# Fitting a minibinder to a basic surface of an abasic site processing protein

A surface crowded with lysines and arginines asks a binder to pair with flexible, water-loving charges while also covering the aromatic rings between them. That was the problem posed by this site on the abasic site processing protein from Jeotgalibacillus.

Target sequence: MCGRFSLVEAMHDLQAYYQFEMRDDFLYTPNRNLAPSQSAAAVVELNGKRYPASFRWGLIPPFAKDQKIGFKTFNARSETVSEKPSFKKAFESKRCLIPATSFYEWKKSGKEKQPFEIKRRDGDPITFAGLWESWRSGDELVRSCTILTTEPNDLMADIHNRMPVILERTDFDTWLNPDAESSSLHQLLKPCAGDLLTAEPISRERFKKSAGS

The starting design was a helical minibinder of 93 residues: NEEDEEENEKTLEELLDVIVKLMKDDKKFEEFAKIVMEEIKKQELDWLLEEFEVSLKQGPGVVGVMFAGFADDDDVIEVIKSLLKNKEVKKLL

Modelled complex:
């Protein structure tokens, strides 16, 4: 289950990598240990152009009576995403890219868990396949996202039984295209190649510092 | 099995209801957090204590997410069950 990541790339580098249009109202703060319920940076496509967006991590479907479901919806399993009421409509038409510098996972050993930091081997940002939604309650509008997960590749299988769906740049147009065929989208929901990533064990102290201020 | 997973989901949902209610009152949530720390220490789950301390710094919502994110872990479910039975937690509600 993918519940913590970092994004510390410079805004200029993100813009160059994702080729999004700049927005005056987009606020970006690097975060070394982003958790669900916090705001995640994302890239969306509107009218053929890419834009940055800020989404609360923990998807709130439009039919929800309150925001509480968002505590549990920071991941969506790709195997059932097109069937689950919380994710089905977002999968059809509200997809996004969620950039990360690295993500964290815990490997369990008895009563101990060893944190690992996972990055791309080539130094490019990781791009999660994401979904987003708008939720309204009175005058309140909350935009939120989730990260799709899949079975682990060989690297991640030694650490955890799930991994995020990670997209490469050649996948971005298909994933963001509102008219993409369901079969084309499903072909992207597989684990990435194991040699795309590196996993480094980190101390618990280093992990705590990544979330500290 | 599927029956245990449903029971664990109901157990998690009860704790999330507690957190949502208590996070509306900073003093009550602070007292709740102390009880959570004591319970995790009692069960000797150092990794969960560290994750809880990190989550607590980031906000009550992040604490709720932490429990949801680890709800497939039997040790975490036992912590949740103990918290739901705790009389000091019930006094805060």
């Amino acid at each position: 289950m993918c519940g913590r990541f970092s994004l510390v790339e410079a805004m200029h580098d993100l813009q160059a990598y994702y080729q999004f249009e700049m927005r005056d109202d987009f606020l970006y703060t690097p975060n070394r240990n982003l958790a669900p319920s916090q705001s995640a940076a994302a890239v969306v496509e509107l009218n053929g152009k890419r834009y940055p967006a800020s989404f609360r991590w923990g998807l709130i479907p439009p039919f929800a009576k309150d925001q509480k479901i968002g505590f549990k919806t920071f991941n969506a399993r790709s195997e059932t995403v097109s069937e689950k009421p919380s994710f089905k409509k977002a999968f059809e038409s509200k997809r996004c890219l969620i950039p990360a510098t690295s993500f964290y996972e815990w490997k369990k050993s008895g009563k101990e868990k060893q944190p690992f930091e996972i990055k791309r081997r080539d130094g490019d940002p990781i791009t999660f396949a994401g979904l987003w939604e708008s939720w309204r309650s009175g005058d309140e509008l909350v935009r939120s996202c989730t990260i799709l997960t899949t079975e682990p590749n060989d690297l991640m299988a030694d650490i955890h039984n799930r991994m995020p769906v990670i997209l490469e740049r050649t996948d971005f147009d298909t994933w963001l295209n509102p008219d993409a065929e369901s079969s084309s989208l499903h072909q992207l929901l597989k684990p990435c190649a194991g040699d795309l990533l590196t996993a480094e064990p980190i101390s618990r102290e280093r992990f705590k510092k990544s979330a500290g201020s | 099995n599927e029956e245990d997973e449903e029971e664990n989901e109901k157990t998690l949902e009860e704790l999330l209801d507690v957190i949502v209610k208590l996070m509306k009152d900073d003093k009550k949530f602070e007292e709740f957090a102390k009880i959570v720390m004591e319970e995790i220490k009692k069960q000797e789950l150092d990794w969960l204590l560290e994750e809880f301390e990190v989550s607590l710094k980031q906000g009550p919502g992040v604490v709720g997410v932490m429990f949801a994110g680890f709800a497939d872990d039997d040790d975490v479910i036992e912590v949740i069950k103990s918290l739901l039975k705790n009389k000091e937690v019930k006094k805060l509600l």

Every structure and outcome below was computed, and none was measured in an assay. Each candidate was made from the best design so far and compared with it.

## 1. Glutamate 13 to lysine, glutamine 43 to serine

If glutamate 13 were changed to lysine and glutamine 43 to serine, the prediction was that binding would suffer. Binder Glu13 had formed salt bridges with target Lys68 and Lys72, and binder Gln43 a backbone hydrogen bond to target Lys111. The candidate could not be placed reliably. Repulsion among lysines was a plausible cause, though the edits were not separated. Both were dropped.

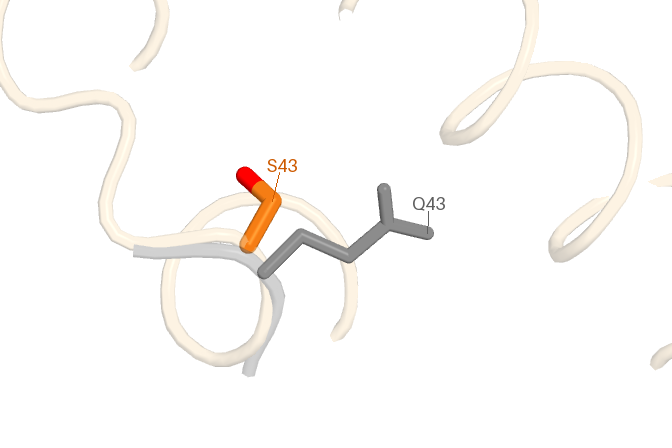
Glutamine 43 to serine, with the old side chain gray and the new one orange; target residues, blue in other close-ups, were too distant to draw. Only one of the repeated predictions is pictured each time, with dashes for its possible hydrogen bonds; the description keeps to bonds found in a majority of the models.

## 2. Serine 55 to glutamine, aspartate 75 to tyrosine

As I read the prediction, serine 55 to glutamine with aspartate 75 to tyrosine was a non-event for binding. Binder position 55 lost its hydrogen bond to target Arg4, and position 75 traded a salt bridge with target Lys108 for packing against Lys111. New packing may have offset the polar losses. Neither edit was kept.

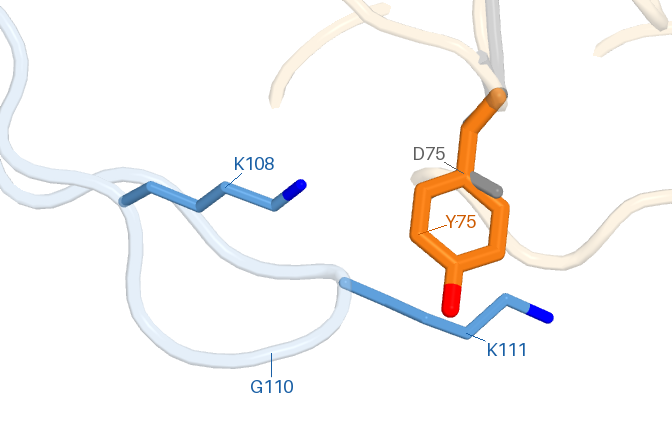
Aspartate 75 to tyrosine, with target Lys108, Gly110 and Lys111.

## 3. Tryptophan 47 to glutamate, valine 65 to lysine

Computed against the best design so far, tryptophan 47 to glutamate with valine 65 to lysine was strongly negative for binding. Binder Trp47 had lain against target Glu112 and Lys113 and hydrogen-bonded to the Lys111 backbone. Binder Val65 had nestled among target Pro36, Phe71 and Phe74. No trustworthy complex emerged. Either removing the large ring or pushing a charge into a nonpolar patch could have been responsible, and both edits were discarded.

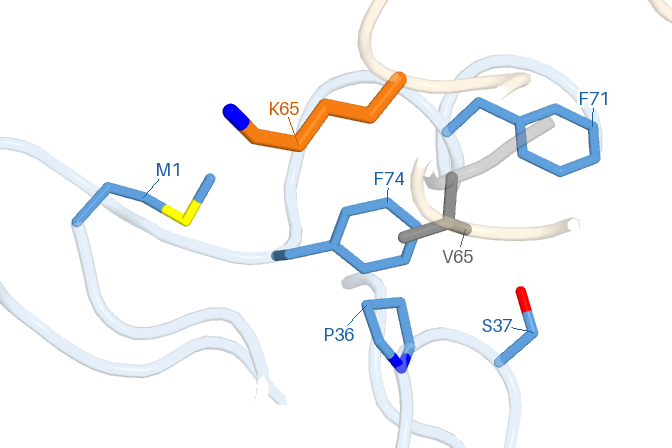
Valine 65 to lysine, with target Pro36, Phe71 and Phe74.

## 4. Glutamate 44 to aspartate, glutamine 58 to isoleucine

With glutamate 44 to aspartate and glutamine 58 to isoleucine, the predicted grip on the target was looser than before. Binder loop position 44 only grazed target Lys111 in either form. In helix 3, binder Gln58 had hydrogen-bonded to target Arg4 and the Asn33 backbone, which an isoleucine side chain cannot do. Those bonds had also vanished in candidate 2 without a net penalty, so they did not fully explain the loss. The edits were dropped.

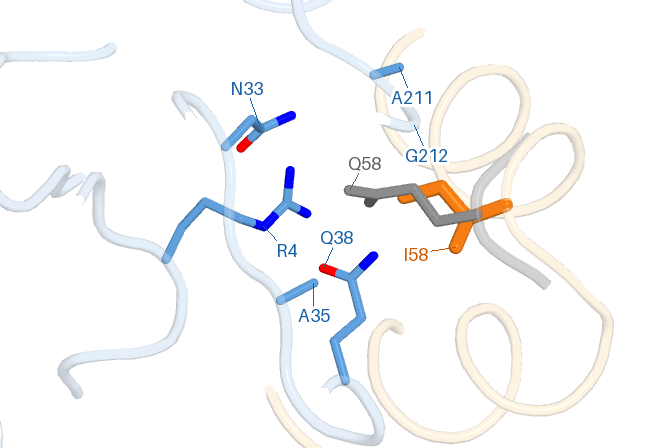
Glutamine 58 to isoleucine, with target Arg4, Asn33 and Gln38.

## 5. Glycine 61 to arginine, valine 65 to leucine

If glycine 61 were changed to arginine and valine 65 to leucine, binding was expected to stay much the same. In helix 4, binder Leu65 still covered target Pro36, Phe71 and Phe74 and also reached Ser37. Binder Arg61 leaned on target Phe71 but approached the like charge of target Arg56, so gains and costs may have cancelled. The starting design stayed in place.

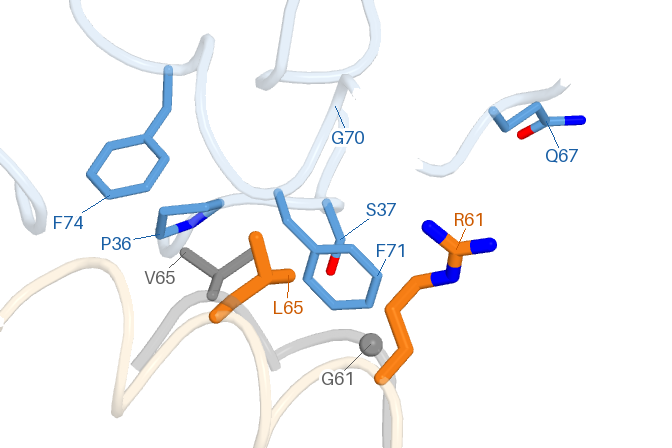
Valine 65 to leucine and glycine 61 to arginine, with target Pro36, Ser37, Phe71 and Phe74.

## 6. Leucine 16 to aspartate, tryptophan 47 to glutamine

The way I saw it, leucine 16 to aspartate with tryptophan 47 to glutamine was a large loss for predicted binding. Binder Leu16, in helix 1, had rested on target Phe71 and Lys72, while binder Trp47 had held the target's Lys111 to Lys113 stretch. The new complex was too uncertain to interpret. Smaller polar side chains probably gave up needed packing at one site or both, and neither edit was retained.

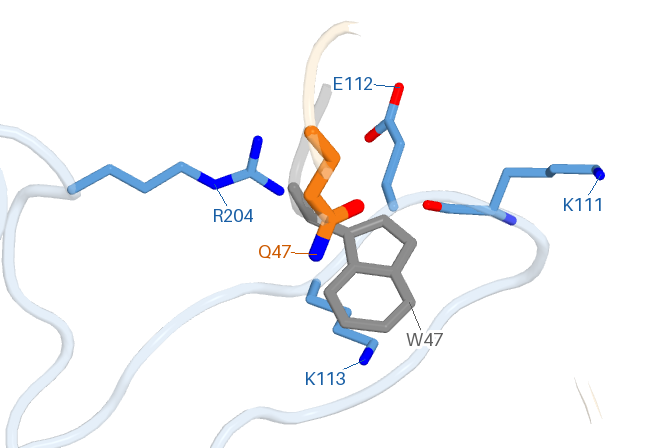
Tryptophan 47 to glutamine, with target Lys111, Glu112, Lys113 and Arg204.

## 7. Aspartate 17 to glutamate, phenylalanine 70 to asparagine

Aspartate 17 to glutamate with phenylalanine 70 to asparagine was computed as flat for binding against the best design so far. Binder Glu17 preserved the salt bridge to target Lys68. Binder Asn70 gave up the ring's contact with target Trp106 and only brushed Lys113, suggesting that this aromatic pairing was dispensable here. The edits were not carried forward.

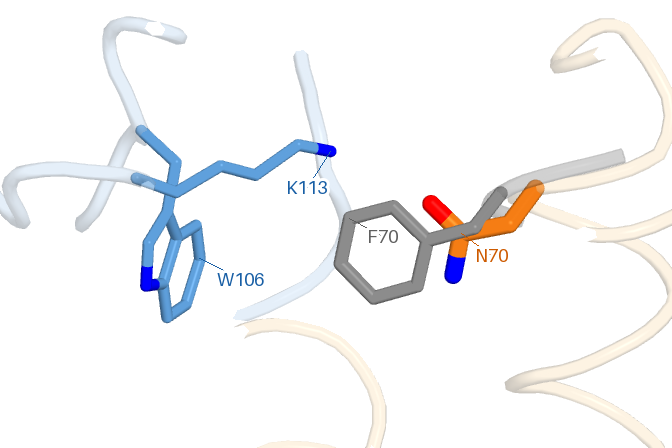
Phenylalanine 70 to asparagine, with target Trp106 and Lys113.

## 8. Glycine 61 to valine, valine 62 to histidine

After glycine 61 to valine and valine 62 to histidine, the modelled grip was far looser than before. Binder Val62 had sat against target Ala35, with binder Gly61 skimming target Ser37 and Phe71. The candidate found no dependable placement. Position 61 had accepted arginine, so size alone there seemed an unlikely cause. Valine's branching near the backbone, or histidine's bulk at 62, may have spoiled the fit. Both were rejected.

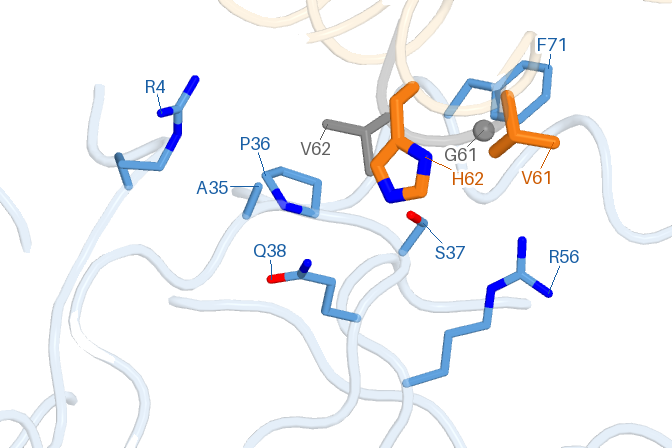
Valine 62 to histidine and glycine 61 to valine, with target Ala35, Ser37 and Phe71.

## 9. Glutamate 50 to aspartate

If glutamate 50 were changed to aspartate, binding was predicted to improve greatly. In helix 3, binder Glu50 had paired with target Arg204, whereas Asp50 packed and formed salt bridges with both Arg204 and Lys208. The shorter side chain apparently held its carboxylate where these basic groups could share it. Binder Glu51 also gained packing and a hydrogen bond with target Trp106, while binder Asp75 lost its bridge to target Lys108. This became the best design so far.

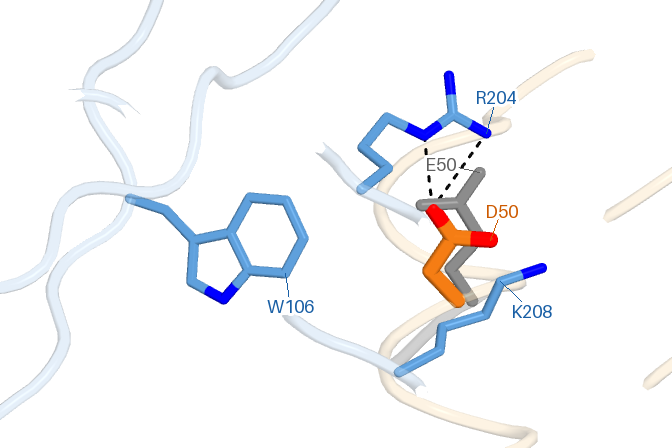
Glutamate 50 to aspartate, with target Trp106, Arg204 and Lys208.

## 10. Glycine 61 to glutamate, glycine 69 to glutamine

I read glycine 61 to glutamate with glycine 69 to glutamine as a gain for predicted binding. These helix 4 glycines had hardly reached the target. Now binder Glu61 met target Ser37, and binder Gln69 lay against target Phe74. Added contact may have helped, as may replacing glycines, which tend to destabilize helices. Neither edit could be credited alone, and both were carried forward.

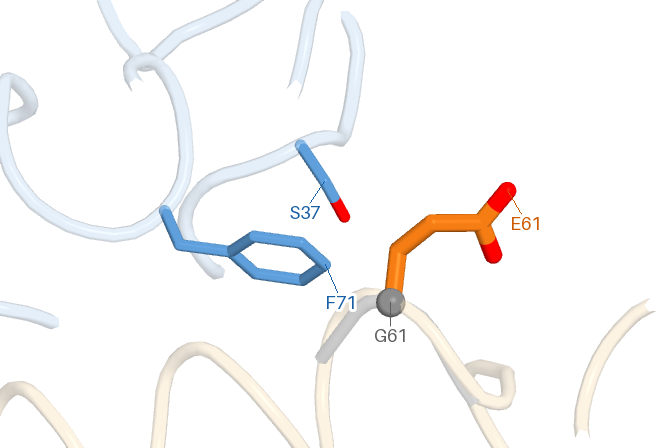
Glycine 61 to glutamate, with target Ser37 and Phe71.

## 11. Valine 20 to tryptophan, valine 65 to proline

Computed against the best design so far, valine 20 to tryptophan with valine 65 to proline was positive for binding. Binder Trp20 kept valine's contacts with target Lys68 and Phe71 and extended to Asp66 and Gln67. Binder Ile19 and Met23 also closed onto target Phe71, although binder Glu13 lost its bridge to target Lys68. Binder Pro65 touched the same residues as valine had. Broader helix 1 packing was a reasonable explanation, but it was not isolated. Both edits were kept.

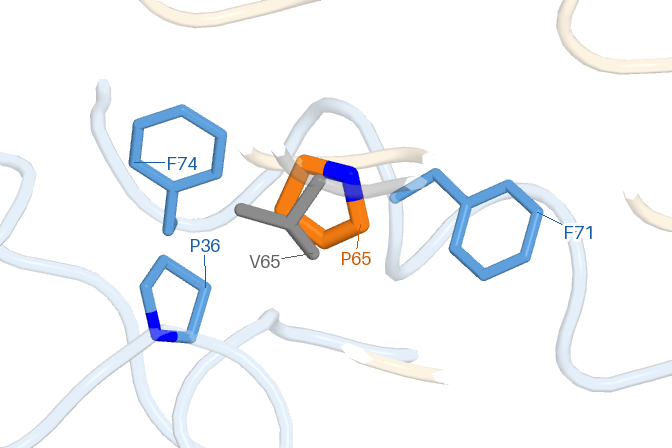
Valine 65 to proline, with target Pro36, Phe71 and Phe74.

## 12. Methionine 23 to phenylalanine, glutamine 69 to serine

With methionine 23 to phenylalanine and glutamine 69 to serine, the predicted grip was about as tight as before. Binder Phe23 took over methionine's contact with target Phe71, and binder Ser69 still met target Phe74 while losing Gly3. Both target rings stayed covered, which may have explained the tolerance. The edits were set aside.

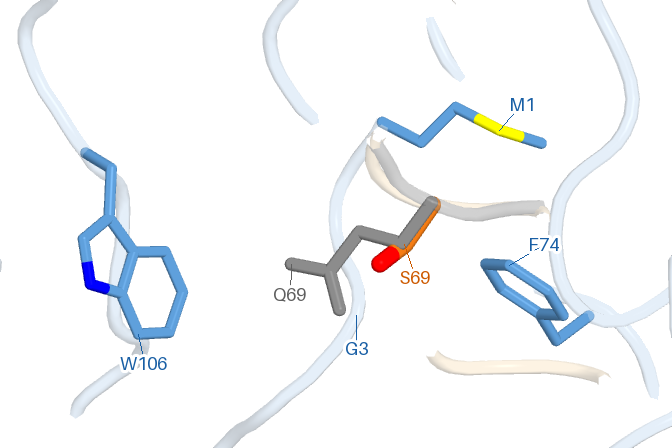
Glutamine 69 to serine, with target Met1, Gly3, Phe74 and Trp106.

## 13. Proline 65 to glycine

If proline 65 were changed to glycine, modelled binding would probably be untouched. Binder Gly65 lost target Pro36 and made only glancing contact with Phe71 and Phe74. Elsewhere, binder Glu53 gained a salt bridge to target Lys208, and binder Ala68 met target Lys72. Either these compensated or packing at 65 contributed little in this design. Proline was retained.

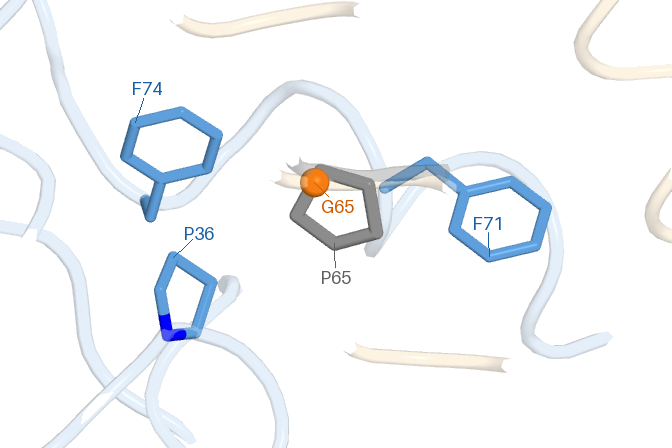
Proline 65 to glycine, with target Pro36, Phe71 and Phe74.

## 14. Glutamine 69 to tyrosine

To my eye, glutamine 69 to tyrosine was a non-event for computed binding. Binder Tyr69 kept target Gly3 and Phe74, added Met1 and Cys2, and hydrogen-bonded to Glu105. The richer contacts did not explain the flat result, and glutamine stayed.

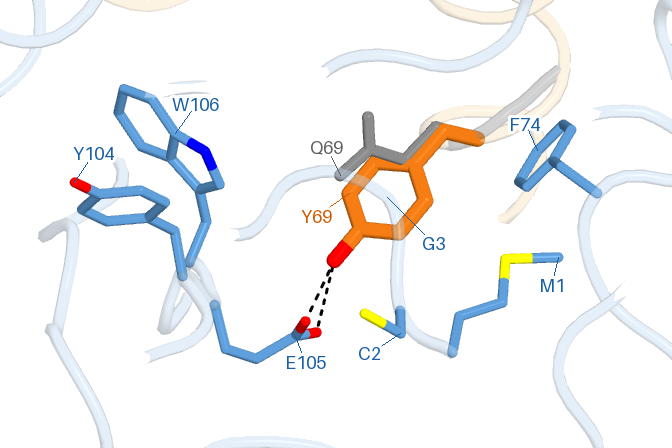
Glutamine 69 to tyrosine, with target Met1, Cys2, Gly3, Phe74 and Glu105.

## 15. Aspartate 17 to histidine

Set against the best design so far, aspartate 17 to histidine came out flat for predicted binding. Binder His17 replaced the salt bridge to target Lys68 with a hydrogen bond. Together with the earlier glutamate variant, this suggested that a polar partner sufficed there. Aspartate was kept.

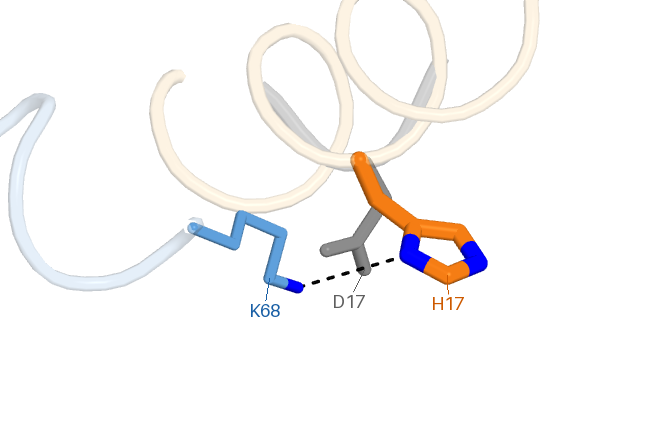
Aspartate 17 to histidine, with target Lys68.

## 16. Tryptophan 20 to phenylalanine, aspartate 75 to glutamate

With tryptophan 20 to phenylalanine and aspartate 75 to glutamate, the expected grip was not clearly tighter or looser. Binder Phe20 lost target Gln67 but still covered Asp66, Lys68 and Phe71. Binder Asp75 had by then regained its bridge to target Lys108, and glutamate preserved it while reaching target Lys111. Conserving the ring and the charge seemed enough. Neither edit was adopted.

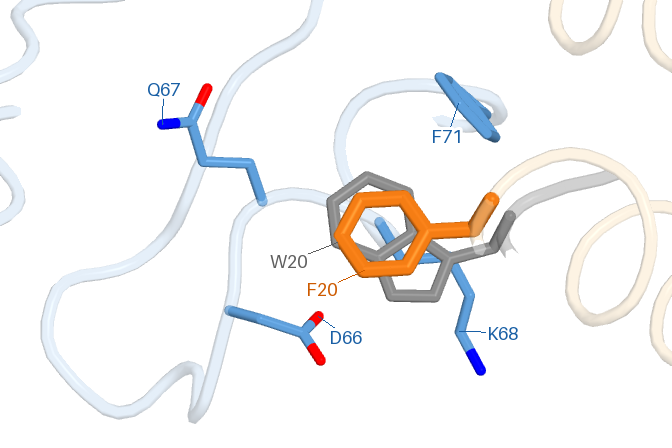
Tryptophan 20 to phenylalanine, with target Asp66, Gln67, Lys68 and Phe71.

## The final design and what the target wanted

Candidate 11 was the overall best, with predicted binding far better than that of the start. It carried Trp20, Asp50, Glu61, Pro65 and Gln69.

Final sequence: NEEDEEENEKTLEELLDVIWKLMKDDKKFEEFAKIVMEEIKKQELDWLLDEFEVSLKQGPEVVGPMFAQFADDDDVIEVIKSLLKNKEVKKLL

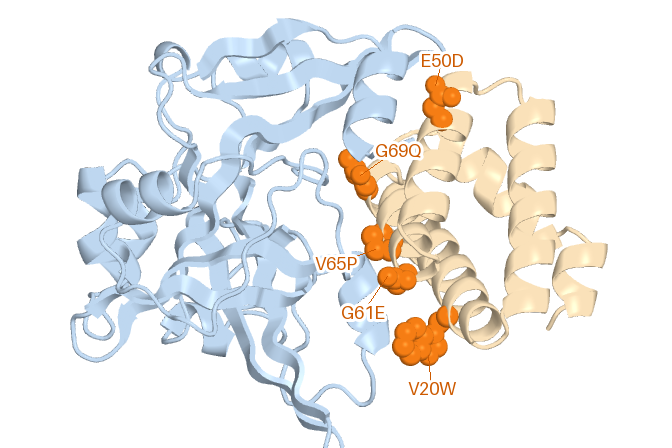
The whole final complex, with the target pale blue, the binder pale orange and the side chains that differ from the start as orange spheres.

The predictions favored a binder that combined well-placed acids with nonpolar cover. The clearest preference was for a short acid at binder position 50, shared by target Arg204 and Lys208. Around target Phe71, they favored binder leucine at 16 and an aromatic ring at 20. Binder Trp47 along target Lys111 to Lys113, binder Gln58 beside target Arg4, and compact binder Val62 against target Ala35 also appeared worth preserving, as did glutamate at 61 with a polar side chain at 69. That evidence came mostly from paired edits.

Binder position 17 accepted several polar residues, 69 accepted a range of sizes, and 65 tolerated uncharged residues from glycine to leucine. The predictions disfavored candidates that put lysine at binder 13 beside the target's lysines, placed charge at 16 or 65 against its aromatic patch, removed the ring at 47, or combined valine at 61 with histidine at 62.